The target was a prophage protein with this sequence: MKDLTLKFADRADFSAFMESIGYYDDESMQDDILIDVIGNVYKETGELTEDGEPVCVKEDGYFVNVRIINDSQISSLFDEHAVAVEHQLRSWM

The starting nanobody, numbered sequentially along its chain, was: QLQLVESGGGLVQAGGSMRLSCAASRNIEDYNMGWHRQAPGKQRELVAKIVDRITFYADSVKGRFTISRDNTKNTVYLQMNSLKVEDTAVYYCAAYDDGIVKMYWGQGTQVTVSS

Folding the sequences together gives this model.
Amino acid sequence: MKDLTLKFADRADFSAFMESIGYYDDESMQDDILIDVIGNVYKETGELTEDGEPVCVKEDGYFVNVRIINDSQISSLFDEHAVAVEHQLRSWM
Amino acid sequence: QLQLVESGGGLVQAGGSMRLSCAASRNIEDYNMGWHRQAPGKQRELVAKIVDRITFYADSVKGRFTISRDNTKNTVYLQMNSLKVEDTAVYYCAAYDDGIVKMYWGQGTQVTVSS
């Protein structure tokens, strides 16, 4: 079992990647790879709008967590997009 | 303004099945959709979400619950099978816009699983 965080340029880049590796047509791959799409990540600037709401900026990248259950050979598919993170990202509650 | 209305909740015996629906006031194709639940005295927790064609489930419901969407009906579903007493909660539909840091919530629907 191996956990990775992936970074893509945007949603379209992620979608194209998933199609390119044949994920949607391969039931074995779908069983072996758990995918948690985080998506866009936002960070508060510390500033407030005129209405008193936090000003946020989008962090660079589109993020996806993956968990590979059985086959470490599959993990090489993700090498180009894998990034190091201190903690697993959470998209929303 | 996106409005979400849940339906399909009620009383069900343990081991039974129930399907929740979430009707949206407009097209949901570009939204990330999810179901959350809150049991009495507990924090609201994610149950399932769907982003495009990718589904994700909480460990406690994996294999028993299935999220799906029908974009032509602007509706999201949660099929709940093999229900347990621990699944008793108010279930909320949620929507998130990737380009906006804002969440939309429904009013919730009560699910009660009796032993």
């Amino acid at each position: 079992m191996k956990d990775l965080t992936l970074k893509f340029a945007d949603r379209a880049d992620f979608s194209a990647f998933m199609e390119s590796i044949g994920y949607y047509d391969d039931e074995s791959m779908q069983d072996d790879i758990l995918i948690d799409v985080i998506g866009n990540v936002y960070k508060e600037t510390g500033e407030l709008t005129e209405d008193g709401e936090p000003v946020c900026v989008k962090e660079d990248g589109y993020f996806v967590n993956v968990r590979i259950i059985n086959d470490s050979q599959i993990s090489s598919l993700f090498d180009e997009h894998a990034v190091a993170v201190e903690h697993q990202l959470r998209s929303w509650m | 303004q996106l409005q979400l209305v849940e339906s399909g909740g009620g009383l069900v015996q343990a081991g039974g099945s129930m399907r929740l629906s979430c009707a949206a006031s407009r097209n949901i194709e570009d939204y990330n959709m999810g179901w959350h639940r809150q049991a009495p005295g507990k924090q609201r927790e994610l149950v399932a979400k769907i982003v495009d064609r990718i589904t994700f489930y909480a460990d406690s419901v994996k294999g028993r619950f299935t999220i799906s969407r029908d974009n032509t009906k602007n509706t999201v579903y949660l099929q709940m099978n093999s229900l347990k007493v621990e699944d008793t909660a108010v279930y909320y539909c949620a929507a998130y816009d990737d380009g906006i840091v804002k969440m939309y919530w429904g009013q919730g629907t009560q699910v009660t699983v009796s032993s």

All structures and outcomes described here were predicted computationally, and none was tested by experiment.

The first candidate, D52L with V101G, came out far ahead of the starting design in the prediction. In CDR2, Asp52 had formed a salt bridge with target Arg11, whereas Leu52 packed against Arg11, Phe14 and Ser15, suggesting that this helical patch suited a nonpolar side chain. In CDR3, Gly101 gave up most of valine's contact with target Tyr42, while binder Asp98 exchanged its own salt bridge to Arg11 for new contacts with target Gly39 and Asn40. Neither substitution could be credited alone, and both entered the template, the best design so far.

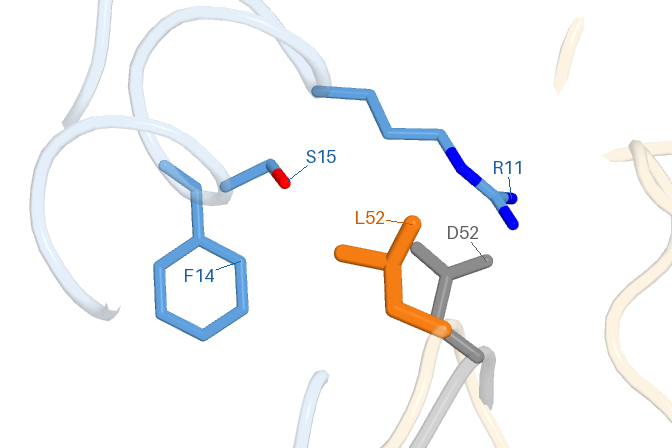
D52L is shown beside target Arg11, Phe14 and Ser15, with the old side chain gray, the new one orange and target residues blue. Here and below, any dashes link polar atoms that lie close in one sampled model; the text follows the consensus of the predictions, so the two can differ.

Adding V51D and M103V was predicted to destabilize the complex severely. Val51 in CDR2 had rested on target Val37, and Met103 in CDR3 on target Trp92 and Met93. The candidate could not be placed reliably, possibly because a carboxylate was costly to bury against valine, and it was discarded.

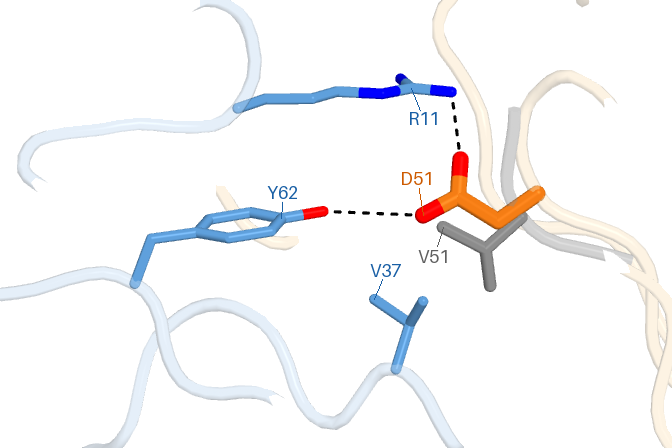
V51D is shown with target Arg11, Val37 and Tyr62.

The CDR3 pair G99D and M103Q left the prediction about level, so the template stood. Asp99 kept glycine's backbone hydrogen bond to target Tyr42, an interaction that needs no side chain. Gln103 still lay against target Trp92, and the lost contact with Met93 carried no evident net cost.

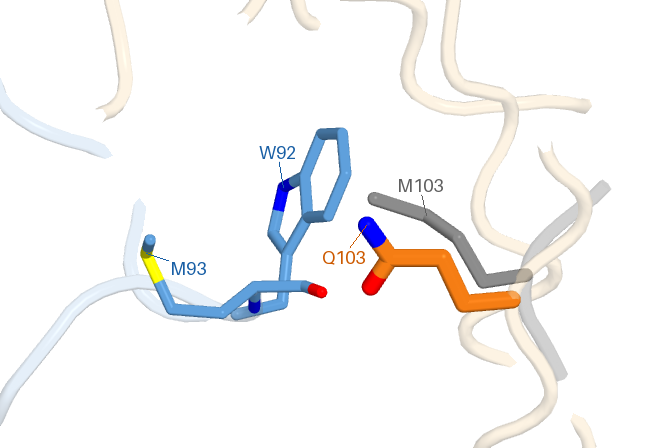
M103Q is shown with target Trp92 and Met93.

With I54L and F56N in CDR2, the next candidate came out ahead in the prediction and became the template. Leu54 stayed among target Phe14, Tyr24 and Ile35, trading Met18 for Tyr23. Phe56 had leaned on target Asp36, while Asn56 hydrogen-bonded to the backbone of Ile35. An amide may have suited this polar stretch of strand better than a ring, although the two effects were not separated.

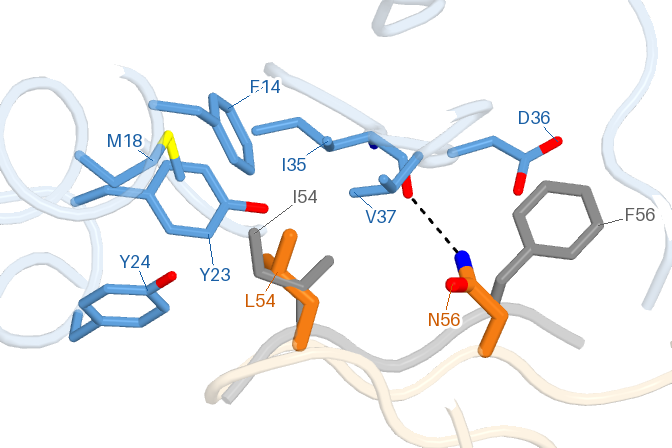
I54L and F56N are shown with target Phe14, Met18, Tyr23, Tyr24, Ile35 and Asp36.

K49F with N56W fell far behind in the prediction and was rejected. Lys49 in CDR2 had formed a salt bridge with target Asp36, hydrogen-bonded to Ser91 and touched Met93; phenylalanine offered only packing against Trp92. Binder Trp56 merely grazed target Ile35, losing the hydrogen bond. Aromatic bulk apparently could not replace these polar interactions.

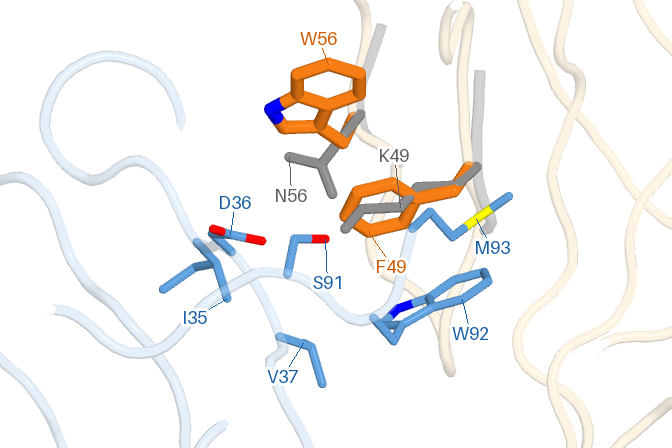
K49F and N56W are shown with target Ile35, Asp36, Ser91, Trp92 and Met93.

Together, L54V and G101N were predicted to stabilize the complex, and both were carried forward. Val54 retained target Phe14, Tyr24 and Ile35 and met Val37 in place of Tyr23, while Asn101 restored packing against target Tyr42. A better fit of the compact valine, the renewed CDR3 contact, or both may have outweighed the hydrogen bonds lost by binder Asp98 and Ile100.

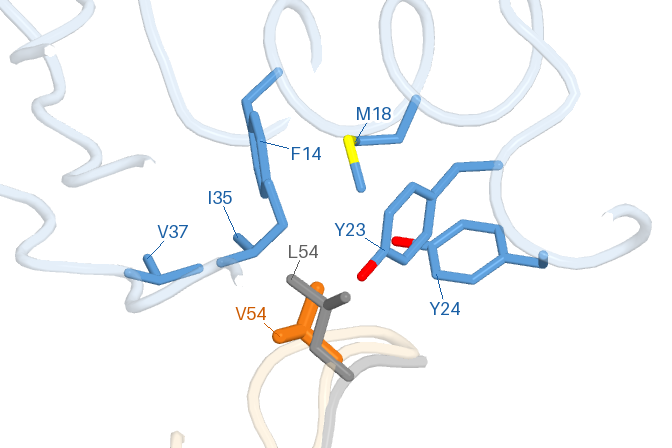
L54V is shown among target Phe14, Tyr23, Tyr24, Ile35 and Val37.

V51I and Y96F made little difference to predicted stability and were not adopted. Ile51 covered target Val37 as valine had, suggesting room for an extra carbon. In CDR3, Tyr96 had packed against target Trp92, whereas Phe96 found no consistent partner.

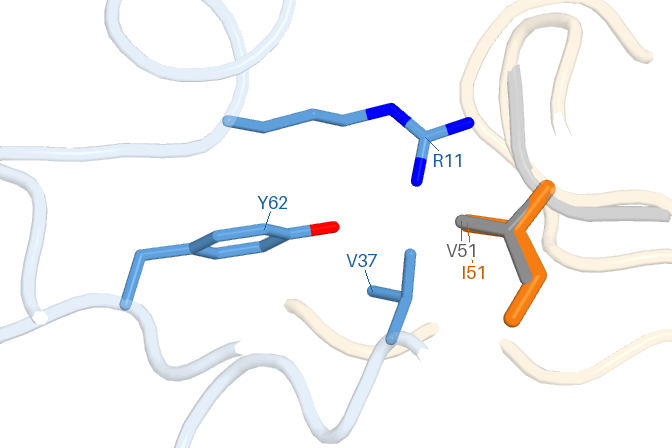
V51I is shown with target Arg11, Val37 and Tyr62.

The candidate bearing N32Q and G99E came out about even with the template, which was retained. In CDR1, Asn32 had hydrogen-bonded to target Arg11; Gln32 instead reached the Ile38 backbone and Trp92. Glu99 kept the backbone bond to target Tyr42 and added a salt bridge with Lys58. Binder Asp98, however, lost contacts with target Gly39 and Asn40, so gains and losses may have cancelled.

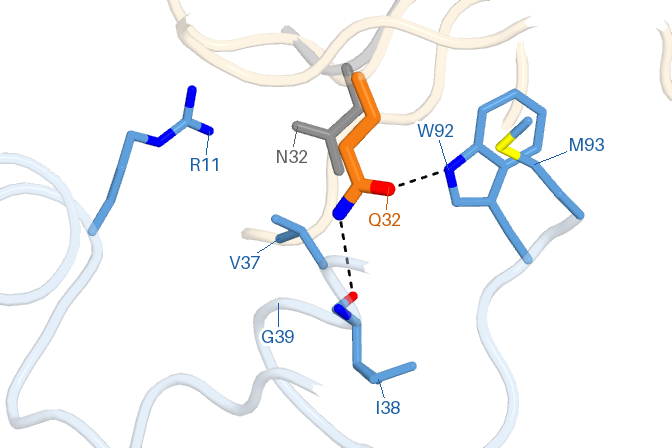
N32Q is shown with target Arg11, Ile38 and Trp92.

Pairing E29T with Y96F left predicted stability essentially unchanged, and the template stayed. Glu29 in CDR1 had bonded through its backbone to target Arg11, which Thr29 only brushed. This time Phe96 preserved the packing against target Trp92. Two neutral results with Y96F suggested that the tyrosine hydroxyl was dispensable.

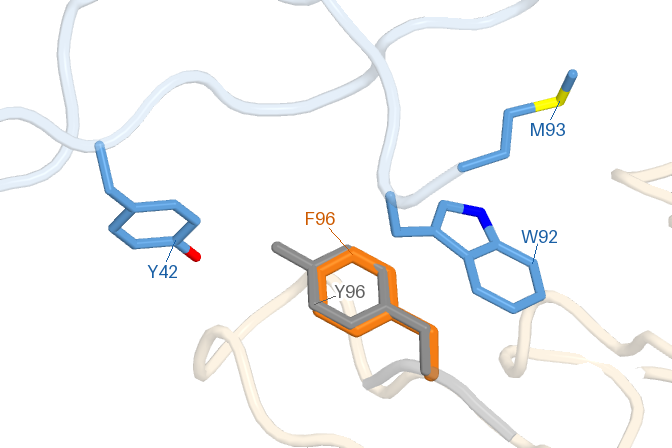
Y96F is shown with target Tyr42, Trp92 and Met93.

D98T and G99P were predicted to destabilize the complex greatly and were dropped. Thr98 kept its backbone bonds to target Asn40 and Tyr42, but lacked aspartate's packing against Gly39 and its bond to the Asn40 backbone. Pro99 lost glycine's bond to Tyr42. Proline has no amide hydrogen and restricts the chain, either of which could have disturbed this backbone pairing.

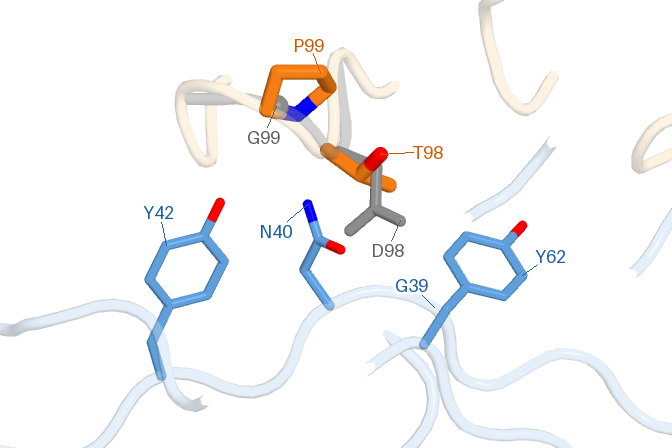
D98T and G99P are shown with target Gly39, Asn40 and Tyr42.

The prediction put K49N with V54M far behind, leaving the template in place. No dependable arrangement emerged, so only the former contacts offered an explanation. Short, neutral asparagine could not reproduce the salt bridge from Lys49 to target Asp36, and methionine may have been too long for the site that Val54 occupied.

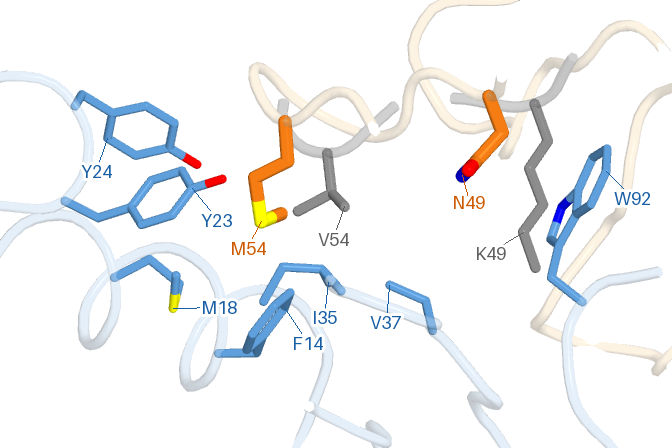
V54M and K49N are shown with target Phe14, Tyr24, Ile35, Val37 and Trp92.

R53W combined with V54W also came out far behind in the prediction, without a credible binding geometry, and was set aside. Arg53 in CDR2 had paired with target Glu19 and lain against Tyr24. Tryptophan removed that charge, while its neighbor at position 54 probably crowded the patch around target Phe14 and Ile35.

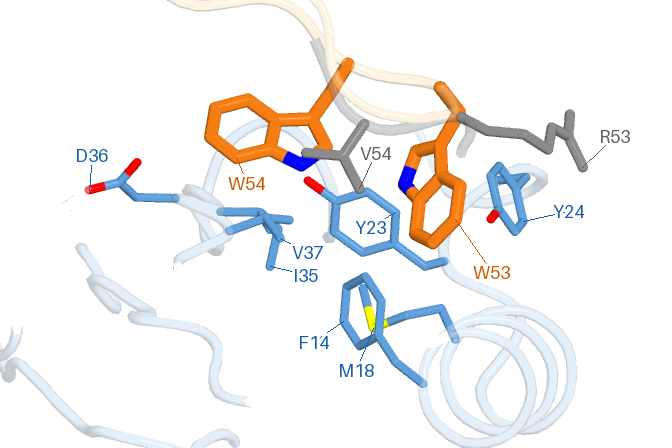
V54W and R53W are shown with target Phe14, Tyr24, Ile35 and Val37.

A large destabilization was predicted for V51Q with R53L, and neither was kept. The binder's position was uncertain, but glutamine would have brought a polar amide to target Val37, where valine had packed, and leucine could not replace arginine's salt bridge with target Glu19. Either change might have dominated.

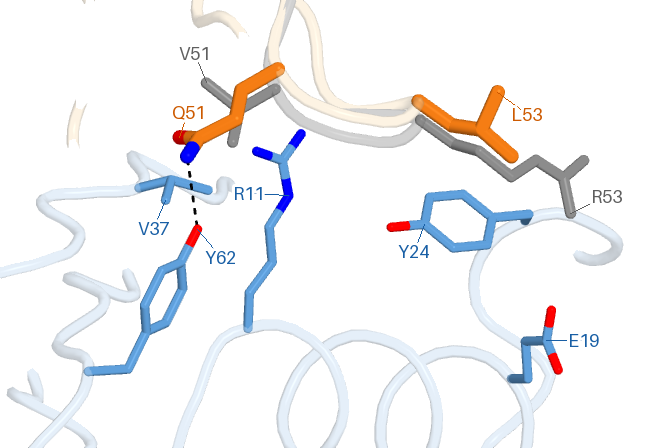
V51Q and R53L are shown with target Glu19, Tyr24 and Val37.

The candidate with V54R and N101M trailed far behind the template in the prediction and was discarded. It had no well-defined placement on the target. Burying a long, charged arginine in the hydrophobic site of Val54 seemed the likelier cause, although replacing Asn101 beside target Tyr42 could have contributed.

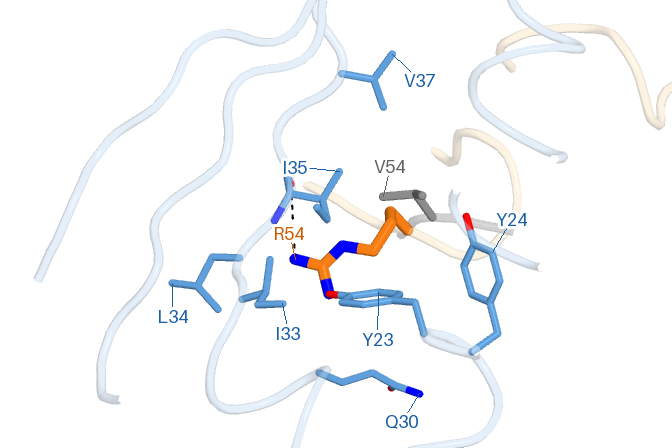
V54R is shown with target Tyr23, Tyr24, Ile35 and Val37.

G34L and D98F were predicted to destabilize the complex strongly, so the template again stood. Gly34 in CDR1 had scarcely reached target Met93, whereas Asp98 had fitted closely along target Gly39, Asn40 and Tyr42. Without a trustworthy structure, crowding at either position and the loss of aspartate's hydrogen bonding remained only plausible explanations.

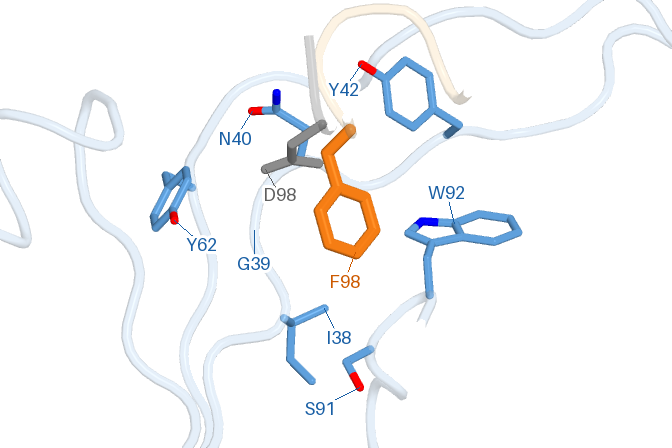
D98F is laid onto the template's pose, beside target Gly39, Asn40 and Tyr42.

G34F with L52M came out behind in the prediction and was not retained. Met52 kept leucine's contacts with target Arg11 and Phe14 but lost Ser15. Phe34 only skimmed target Trp92, and nearby packing shifted: binder Leu46 and Asn56 gained contact with Trp92, while Tyr96 lost it and Lys49 left target Met93. The added ring may have disturbed its neighbors while contributing little itself.

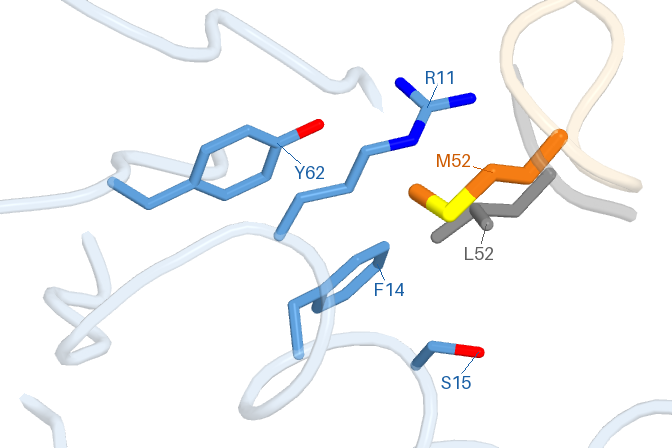
L52M is shown with target Arg11, Phe14 and Ser15.

Introducing R53Y and G99Y was predicted to destabilize the complex, and the template was kept. Tyr53 preserved the packing against target Tyr24 but not the salt bridge with Glu19, and binder Val54 lost target Phe14. Tyr99 maintained the backbone bond to target Tyr42, as aspartate and glutamate had, which pointed tentatively to position 53 as the cause.

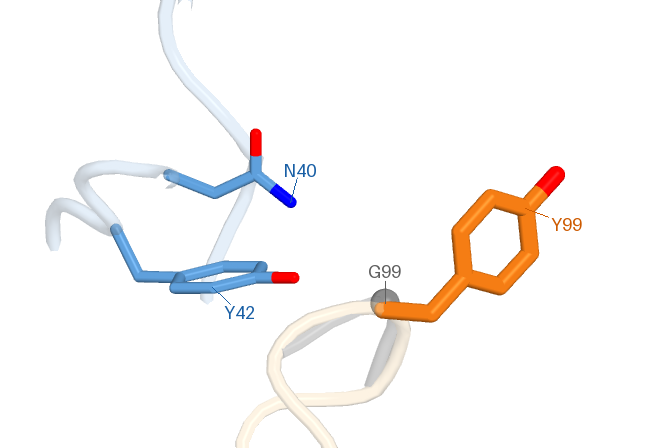
G99Y is shown with target Asn40 and Tyr42.

The best design overall was therefore the sixth candidate, which came out far ahead of the start in the prediction and differed from it by D52L, I54V, F56N and V101N.

Its sequence was: QLQLVESGGGLVQAGGSMRLSCAASRNIEDYNMGWHRQAPGKQRELVAKIVLRVTNYADSVKGRFTISRDNTKNTVYLQMNSLKVEDTAVYYCAAYDDGINKMYWGQGTQVTVSS

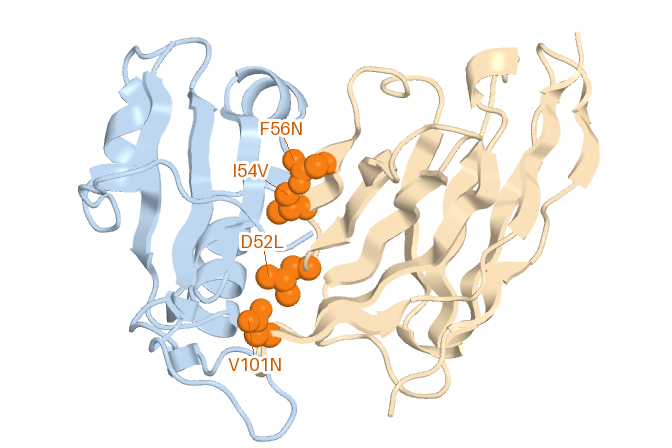
The final complex is shown with the target pale blue, the binder pale orange and the side chains that differ from the start as orange spheres.

Because substitutions came in pairs, the preferences of single positions remained inferences. In CDR2, the predictions favored modest aliphatic side chains: valine or isoleucine at 51 against target Val37, leucine at 52 against the helix bearing Phe14, and valine at 54 among Phe14, Tyr24, Ile35 and Val37. Around these they favored matched polar groups, with binder Lys49 facing target Asp36, Arg53 facing Glu19, and Asn56 bonding to the Ile35 backbone. In CDR3, they favored Asp98 along target Gly39 and Asn40, a backbone at 99 able to bond to Tyr42, and Asn101 against the same tyrosine, while either tyrosine or phenylalanine served at 96 near target Trp92. They disfavored candidates that removed the positive charge at 49 or 53, put polar or charged groups at 51 or 54, added substantial bulk at 34, 54, 56 or 98, or placed proline at 99.